# Nanobody variants against VapC24

The site on the ribonuclease VapC24 of Mycobacterium tuberculosis posed a mixed chemical problem. Its helices carried hydrophobic side chains among acidic ones, and the adjoining loops were rich in polar and charged groups. A binder had to bury the greasy surface without stranding those groups away from water.

Target sequence: MLSIDTNILLYAQNRDCPEHDAAAAFLVECAGRADVAVCELVLMELYQLLRNPTVVTRPLEGPEAAEVCQTFRRNRRWALLENAPVMNEVWVLAATPRIARRRLFDARLALTLRHHGVDEFATRNINGFTDFGFSRVWDPITSDG

Starting nanobody (VHH): QVQLVESGGGMVQPGGSLRLSCAASGFNIFHGGMSWVRRAPGKGPEWVSVISFFFGDTSYADSVEGRFTISRDNAKNTLYLQMNSLKPEDTALYYCARHEFLLPFGPLDYWGQGTQVTVSS

Structure prediction before any mutation:
Amino acid sequence: MLSIDTNILLYAQNRDCPEHDAAAAFLVECAGRADVAVCELVLMELYQLLRNPTVVTRPLEGPEAAEVCQTFRRNRRWALLENAPVMNEVWVLAATPRIARRRLFDARLALTLRHHGVDEFATRNINGFTDFGFSRVWDPITSDG
Amino acid sequence: QVQLVESGGGMVQPGGSLRLSCAASGFNIFHGGMSWVRRAPGKGPEWVSVISFFFGDTSYADSVEGRFTISRDNAKNTLYLQMNSLKPEDTALYYCARHEFLLPFGPLDYWGQGTQVTVSS
Repeated sequence: MLSIDTNILLYAQNRDCPEHDAAAAFLVECAGRADVAVCELVLMELYQLLRNPTVVTRPLEGPEAAEVCQTFRRNRRWALLENAPVMNEVWVLAATPRIARRRLFDARLALTLRHHGVDEFATRNINGFTDFGFSRVWDPITSDG
Repeated sequence: QVQLVESGGGMVQPGGSLRLSCAASGFNIFHGGMSWVRRAPGKGPEWVSVISFFFGDTSYADSVEGRFTISRDNAKNTLYLQMNSLKPEDTALYYCARHEFLLPFGPLDYWGQGTQVTVSS
């Protein structure tokens, strides 16, 4: 089962960035698959980024950003993944000396995806996800398209 | 340069059919939402139909549902509107437009010049 990180969804939504066409083409390809899942954690982050004027040139209002997320949630072709009981493992990782602040959020997402049986993960942040037992972690924007 | 060019309008009797075309350049029509919008004489713009980004889901205004069909051709980078069972109230200048965001009913950032459809007996 394949899942997709927030950064790719964001680029596919934003025509103003150079990554848009590659991210959009990847989503078109994924639309033809039966084994794609999207996590609510990713959609929660997407909502916040779409409203953030330091991230996007033309930020969405609340109802518009919610509708973006709801389109993924109403989609009957892709599985929708909820949270998972992984926080004990996240807090063990949090005690690692010199851990980057963002690492905990990446770990929560990765562990949640693995709990639901996701084994392939498309992301711009390959290094953030290689240590969680995915069979494949790749950047679809830079890997031949 | 993003460009949208409509064609296929004309005069037709009530109950007739037309197919409108919208040739797109400067972007891929499968990488975003596309709409048809019409403007009747002396009136403001009225949304007619939308086709969504990667799922290709379609939606129609109540006044045209069941009579009009939106579609697209990836090889030709072209949007279509098949209009059947045309009525005098369908008389308008028809535009294709690109959505700024990849969702239906979002802002429209580029429009074509329009093609005239006239339905009269």

All structures and changes in binding were computed, and none was measured. Residues are numbered sequentially along each chain, not by an antibody scheme, and every swap was in the binder. The starting design had no reliable predicted pose.

## 1. F53→M, F55→Q, L103→W

The variant combining F53→M and F55→Q in CDR2 with L103→W in CDR3 was predicted to be affinity-neutral, ranking as poorly as the start. Neither design could be placed reliably, so contacts offered no explanation, and the start was retained.

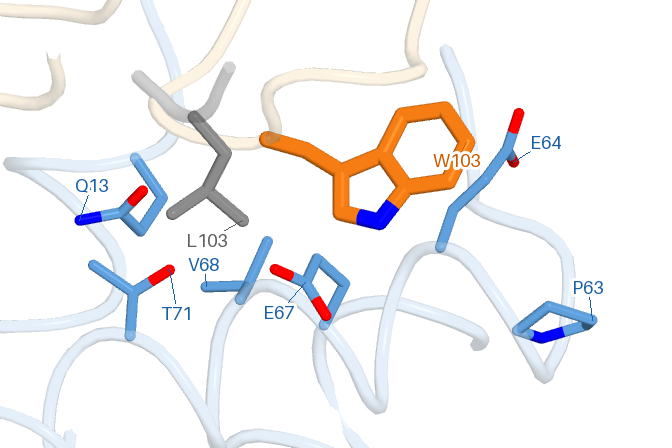
L103→W is shown with target Q13, E64, E67 and V68, the old side chain in gray, the new in orange and target residues in blue. Here and below, any dashes link polar atoms that lie close in one sampled model; the text counts only contacts that most of the models share.

## 2. R98→W

After R98→W in CDR3, predicted affinity stayed just as poor. Trading a positive charge for a large ring produced no credible pose, and the swap was dropped.

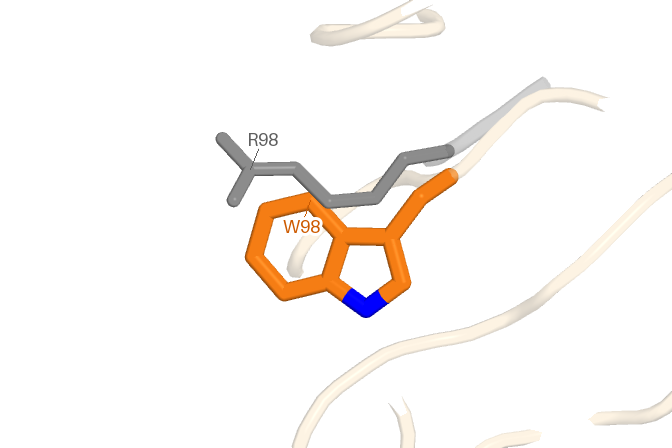
R98→W is shown with the old binder laid onto the new pose and no target residue near enough to draw.

## 3. R98→Y

With R98→Y, the modelled binder held the target as weakly as before. A smaller, more polar ring also left the pose unresolved, and the start remained the best design so far.

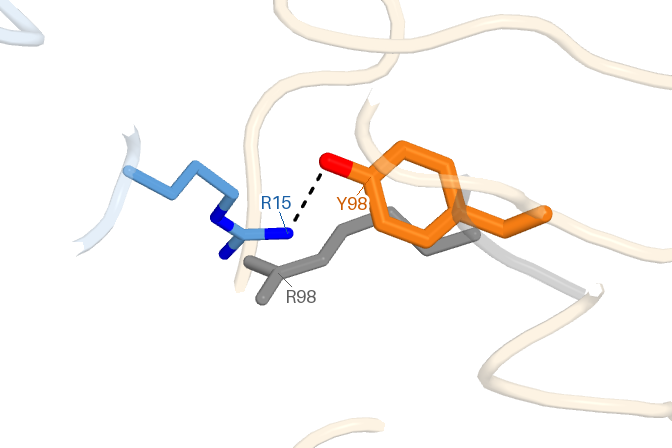
R98→Y is shown with target R15.

## 4. S52→N, E100→Y, F101→G

For S52→N in CDR2 with E100→Y and F101→G in CDR3, the predicted effect on binding was favorable. A defined pose emerged, in which binder Y100 hydrogen-bonded to target N14 and D16 and lay against R15, D16 and R58. Binder G101 only grazed target Q13 and R15, and binder N52 had no consistent partner.

Tyrosine plausibly suited these loops because its ring can lie along arginines while its hydroxyl forms hydrogen bonds. This mutant alone could not apportion the credit, and all three swaps were carried forward.

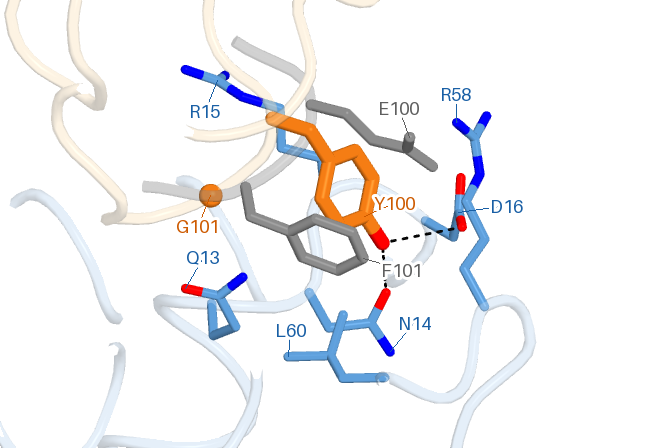
E100→Y and F101→G are shown with target Q13, N14, R15, D16 and R58.

## 5. F55→V

Incorporating F55→V in CDR2 was predicted to leave affinity about the same. The phenylalanine had rested on target A31, N75 and R77, whereas valine only brushed target G32 and R77. Binder F30 gained contact with target V28, and binder F53 and F54 with target A31, while backbone hydrogen bonds to target H20 and Q13 were lost. Gains and losses may have cancelled, and F55 stayed.

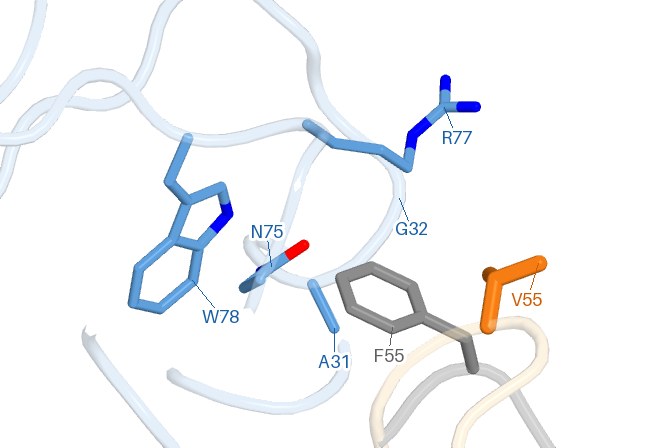
F55→V is shown with target A31, G32, N75 and R77.

## 6. D57→S, Y100→E, L102→F

The mutant with D57→S in CDR2 and Y100→E and L102→F in CDR3 was predicted to be strongly affinity-reducing. Binder D57 had formed a salt bridge with target R77, and binder Y100 had engaged the loops. Binder L102 had nestled against target A12, Q13 and F72, with a backbone hydrogen bond to Q13. No dependable pose survived the combined changes, and the mutant was set aside.

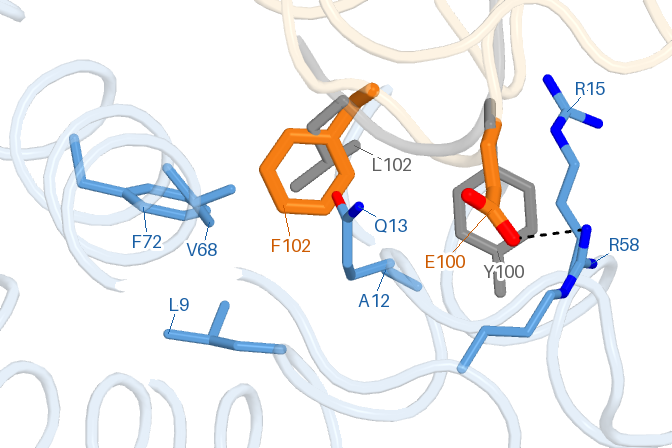
Y100→E and L102→F are shown with target A12, Q13, R15, R58 and F72.

## 7. Y100→E

As a result of Y100→E alone, predicted affinity decreased. The pose became uncertain, showing that the tyrosine mattered in its own right. Glutamate might have been expected to suit target R15 and R58, but it lacked the ring and would have put a negative charge near target D16, either of which could explain the loss. Y100 was kept.

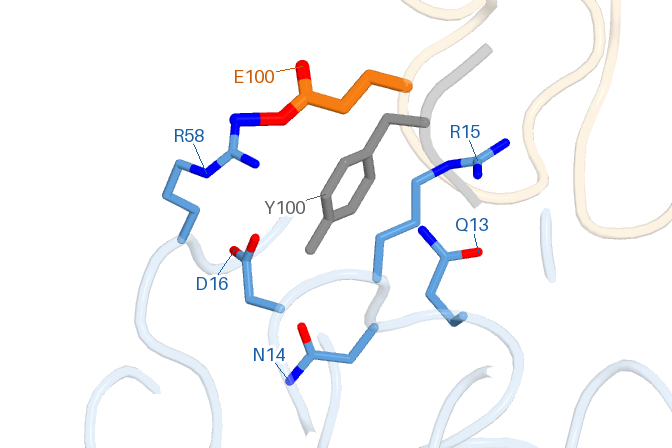
Y100→E is shown with target N14, R15, D16 and R58.

## 8. F53→W

With F53→W in CDR2, the binder was predicted to hold the target about as firmly. Both rings touched target L27 and V28, but tryptophan left A24 and reached A31 and F72. Binder L102 gained target A24 and L27 and moved its backbone hydrogen bond from Q13 to A12. Meanwhile binder F54 lost target F72, and binder H31 lost its bond to target H20. The larger ring seemed only to redistribute contacts and was not adopted.

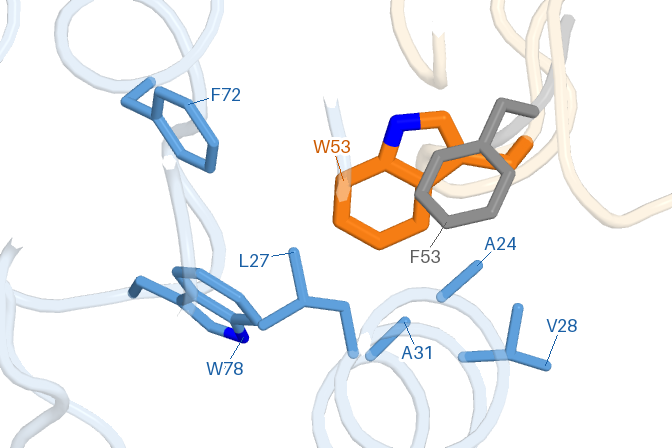
F53→W is shown with target A24, L27, V28, A31 and F72.

## 9. H31→L, G32→Y, L103→V

The computed verdict on H31→L and G32→Y in CDR1 with L103→V in CDR3 was strongly unfavorable. Binder H31 had hydrogen-bonded to target D21 and made backbone bonds to R15 and H20. Binder G32 had skimmed target R15, and binder L103 had leaned on target E67 and V68. Losing histidine's polar ring or shortening the leucine may have hurt, but the discarded mutant gave no trustworthy pose to check.

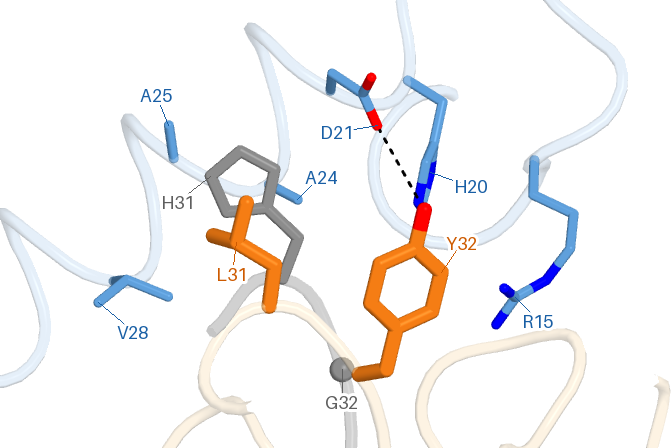
H31→L and G32→Y are shown with target R15, H20, D21 and A24.

## 10. G101→E, L102→T, D109→E

Introducing G101→E, L102→T and D109→E into CDR3 was predicted to reduce affinity sharply. Binder G101 had only light contact with target Q13 and R15, as had binder D109 with target R15 and R58. Threonine may have underfilled the space by target A12 and F72, or glutamate may not have fitted where glycine had. The pose was lost, and none of the swaps was kept.

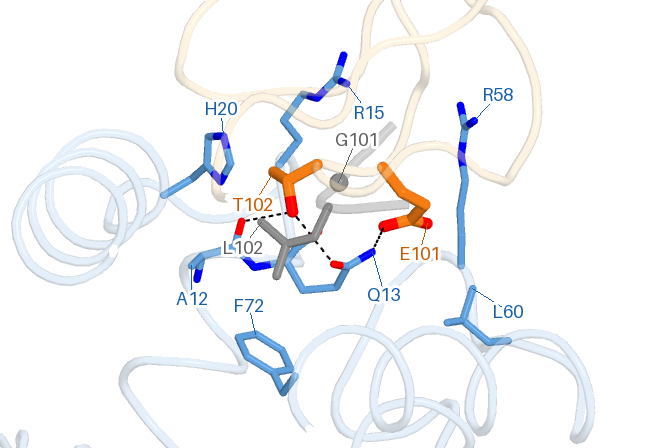
L102→T and G101→E are shown with target A12, Q13, R15 and F72.

## 11. L102→Y

In the modelled complex, L102→Y was strongly affinity-enhancing. Tyrosine preserved leucine's contacts with target A12, Q13 and F72, including the backbone bond to Q13. It also reached target L27 and V68 and hydrogen-bonded to the backbone of L9. Binder F53 gained target A12, and binder F54 gained target V28 and A31.

The ring probably filled this hydrophobic recess more fully while finding a partner for its hydroxyl. This became the best design so far.

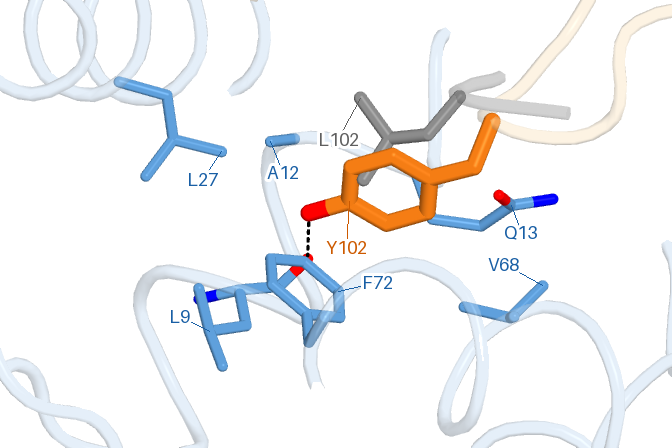
L102→Y is shown with target L9, A12, Q13, L27, V68 and F72.

## 12. F55→K, R98→W, L103→N

Following F55→K, R98→W and L103→N, predicted affinity fell steeply. Binder F55 had covered target A31, N75, R77 and W78, and binder L103 had met target E64, E67 and V68. Removing binder R98 might have eased repulsion with target R15, but the other swaps made hydrophobic contacts polar and could have put lysine beside target R77. The mutant had no reliable pose and was dropped.

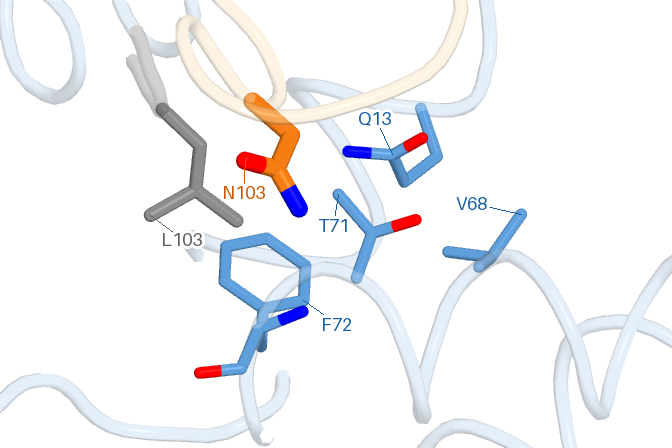
L103→N is shown with target Q13, V68, T71 and F72, the old binder laid onto the new pose.

## 13. F30→A, G32→Y, Y102→L

With F30→A and G32→Y in CDR1 and Y102→L in CDR3, the binder was predicted to hold the target more firmly. Binder position 30 still only grazed target V28, but binder Y32 now lay against target R15 and H20, a surface glycine had scarcely reached. Binder L102 gave up tyrosine's bond to target L9 and settled on A12, A24 and L27, bonding backbone to backbone with A12.

The pose shifted, moving binder F53 from target A12 and A24 toward V28 and A31, and binder F54 from target L27 toward T71. Since leucine had earlier ranked well below tyrosine at 102, the gain probably depended on the CDR1 swaps and the altered fit. All three swaps were carried forward.

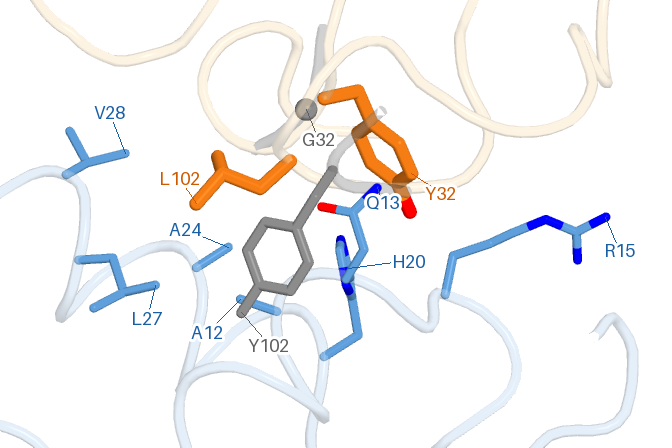
Y102→L and G32→Y are shown with target A12, R15, H20, A24 and L27, the old binder laid onto the new pose.

## 14. H31→A, F54→L, F105→R

The prediction for H31→A, F54→L and F105→R, one in each CDR, was strongly unfavorable. Binder A31 lost histidine's hydrogen bonds to target H20 and D21 and only brushed A24 and V28. Binder F54 had spanned target A31, T71, F72, N75 and W78, whereas leucine met L27, V28 and A31. Binder F105 had rested on target E67 and V68, but arginine found no steady partner despite that nearby acid. The pose shifted, and the mutant was not kept.

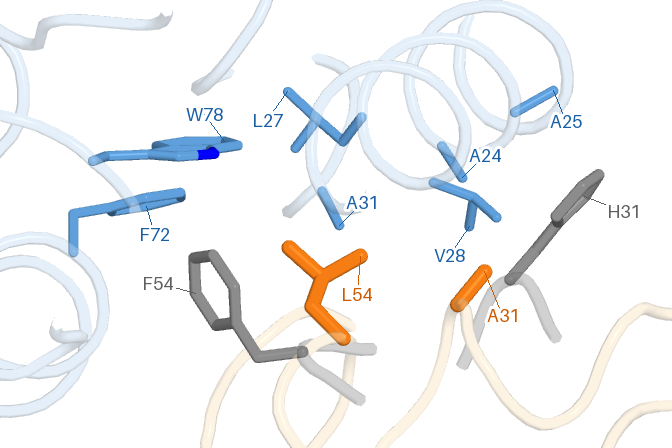
F54→L and H31→A are shown with target A24, L27, V28, A31, F72 and W78.

## 15. H31→L, F54→L, F105→R

Incorporating H31→L, F54→L and F105→R was predicted to reduce affinity. In another shifted pose, binder L31 retained contact with target D21, A24 and A25 but lacked histidine's hydrogen bonds. Binder L54 touched target L27, F72 and W78, and binder R105 again went unpartnered.

This mutant was also dropped, but it differed from the previous one only at position 31. Its milder loss suggested that bulk there had value even without hydrogen bonding.

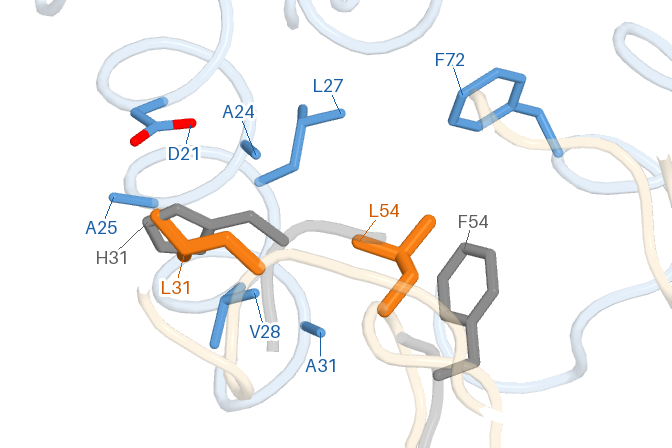
H31→L and F54→L are shown with target D21, A24, A25, L27 and F72.

## 16. A30→V, F54→H, L102→Q

The A30→V, F54→H and L102→Q variant was computed to be strongly affinity-reducing. No convincing pose remained, and it was discarded. Binder A30 had hardly touched target V28, so the likelier cause was added polarity where binder F54 and L102 had met hydrophobic residues such as target F72 and L27.

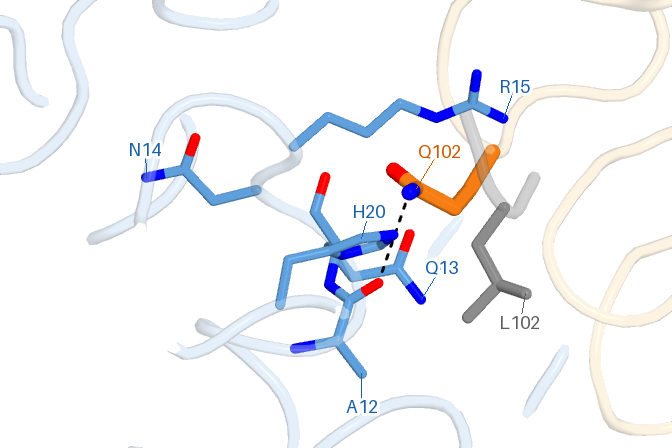
L102→Q is shown with target A12, Q13, R15 and H20, the old binder laid onto the new pose.

## 17. F53→V, G101→Y, G106→H

As a result of F53→V in CDR2 and G101→Y and G106→H in CDR3, predicted affinity dropped sharply. Binder F53 had covered target L27, V28, A31, F72 and W78, probably too broad a surface for valine. Binder G101 had skirted target A12, Q13 and H20, and binder G106 had made a backbone hydrogen bond to target E64. Rings in place of these glycines may have distorted CDR3, though no reliable pose showed it. The swaps were rejected.

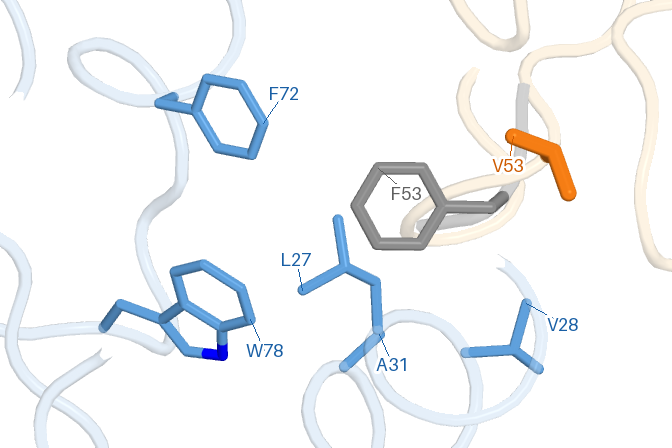
F53→V is shown with target L27, V28, A31, F72 and W78.

## The best design and what the predictions favored

Mutant 13 ranked highest, with far better predicted binding than the start and a moderately confident interface. It differed from the start by F30→A, G32→Y, S52→N, E100→Y and F101→G.

Final sequence: QVQLVESGGGMVQPGGSLRLSCAASGFNIAHYGMSWVRRAPGKGPEWVSVINFFFGDTSYADSVEGRFTISRDNAKNTLYLQMNSLKPEDTALYYCARHYGLLPFGPLDYWGQGTQVTVSS

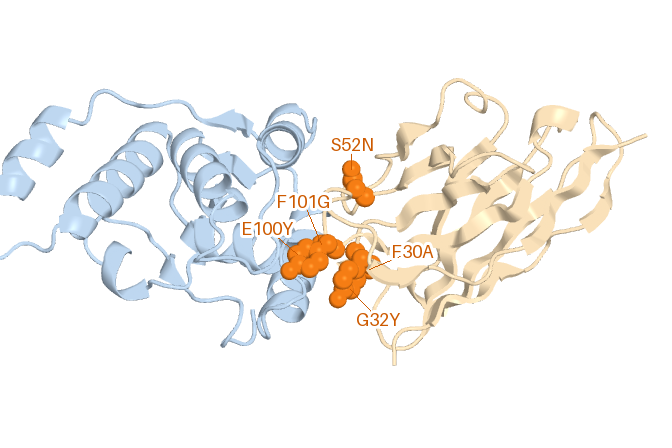
The whole final complex is shown with the target in pale blue, the binder in pale orange and side chains that differ from the start as orange spheres.

On the target's helices, the predictions favored large hydrophobic side chains: aromatics at binder 53 and 54 around target A31, F72 and W78, and binder L103 and F105 by target V68. Binder 102 took leucine or tyrosine beside target A12. Tyrosine won the direct comparison but was not tried with the final CDR1.

On the polar side, they favored rings able to hydrogen-bond. Binder Y100 at target N14 and D16 had the clearest support, followed by binder H31 at target D21 and binder Y32 against target R15 and H20. Binder D109 formed a salt bridge with target R15, although the like charge of binder R98 remained close by.

The predictions argued against glutamate at binder 100. More tentatively, since these swaps came only in groups, they disfavored smaller or strongly polar side chains at the hydrophobic positions, losing H31, and adding bulk at G101 or G106.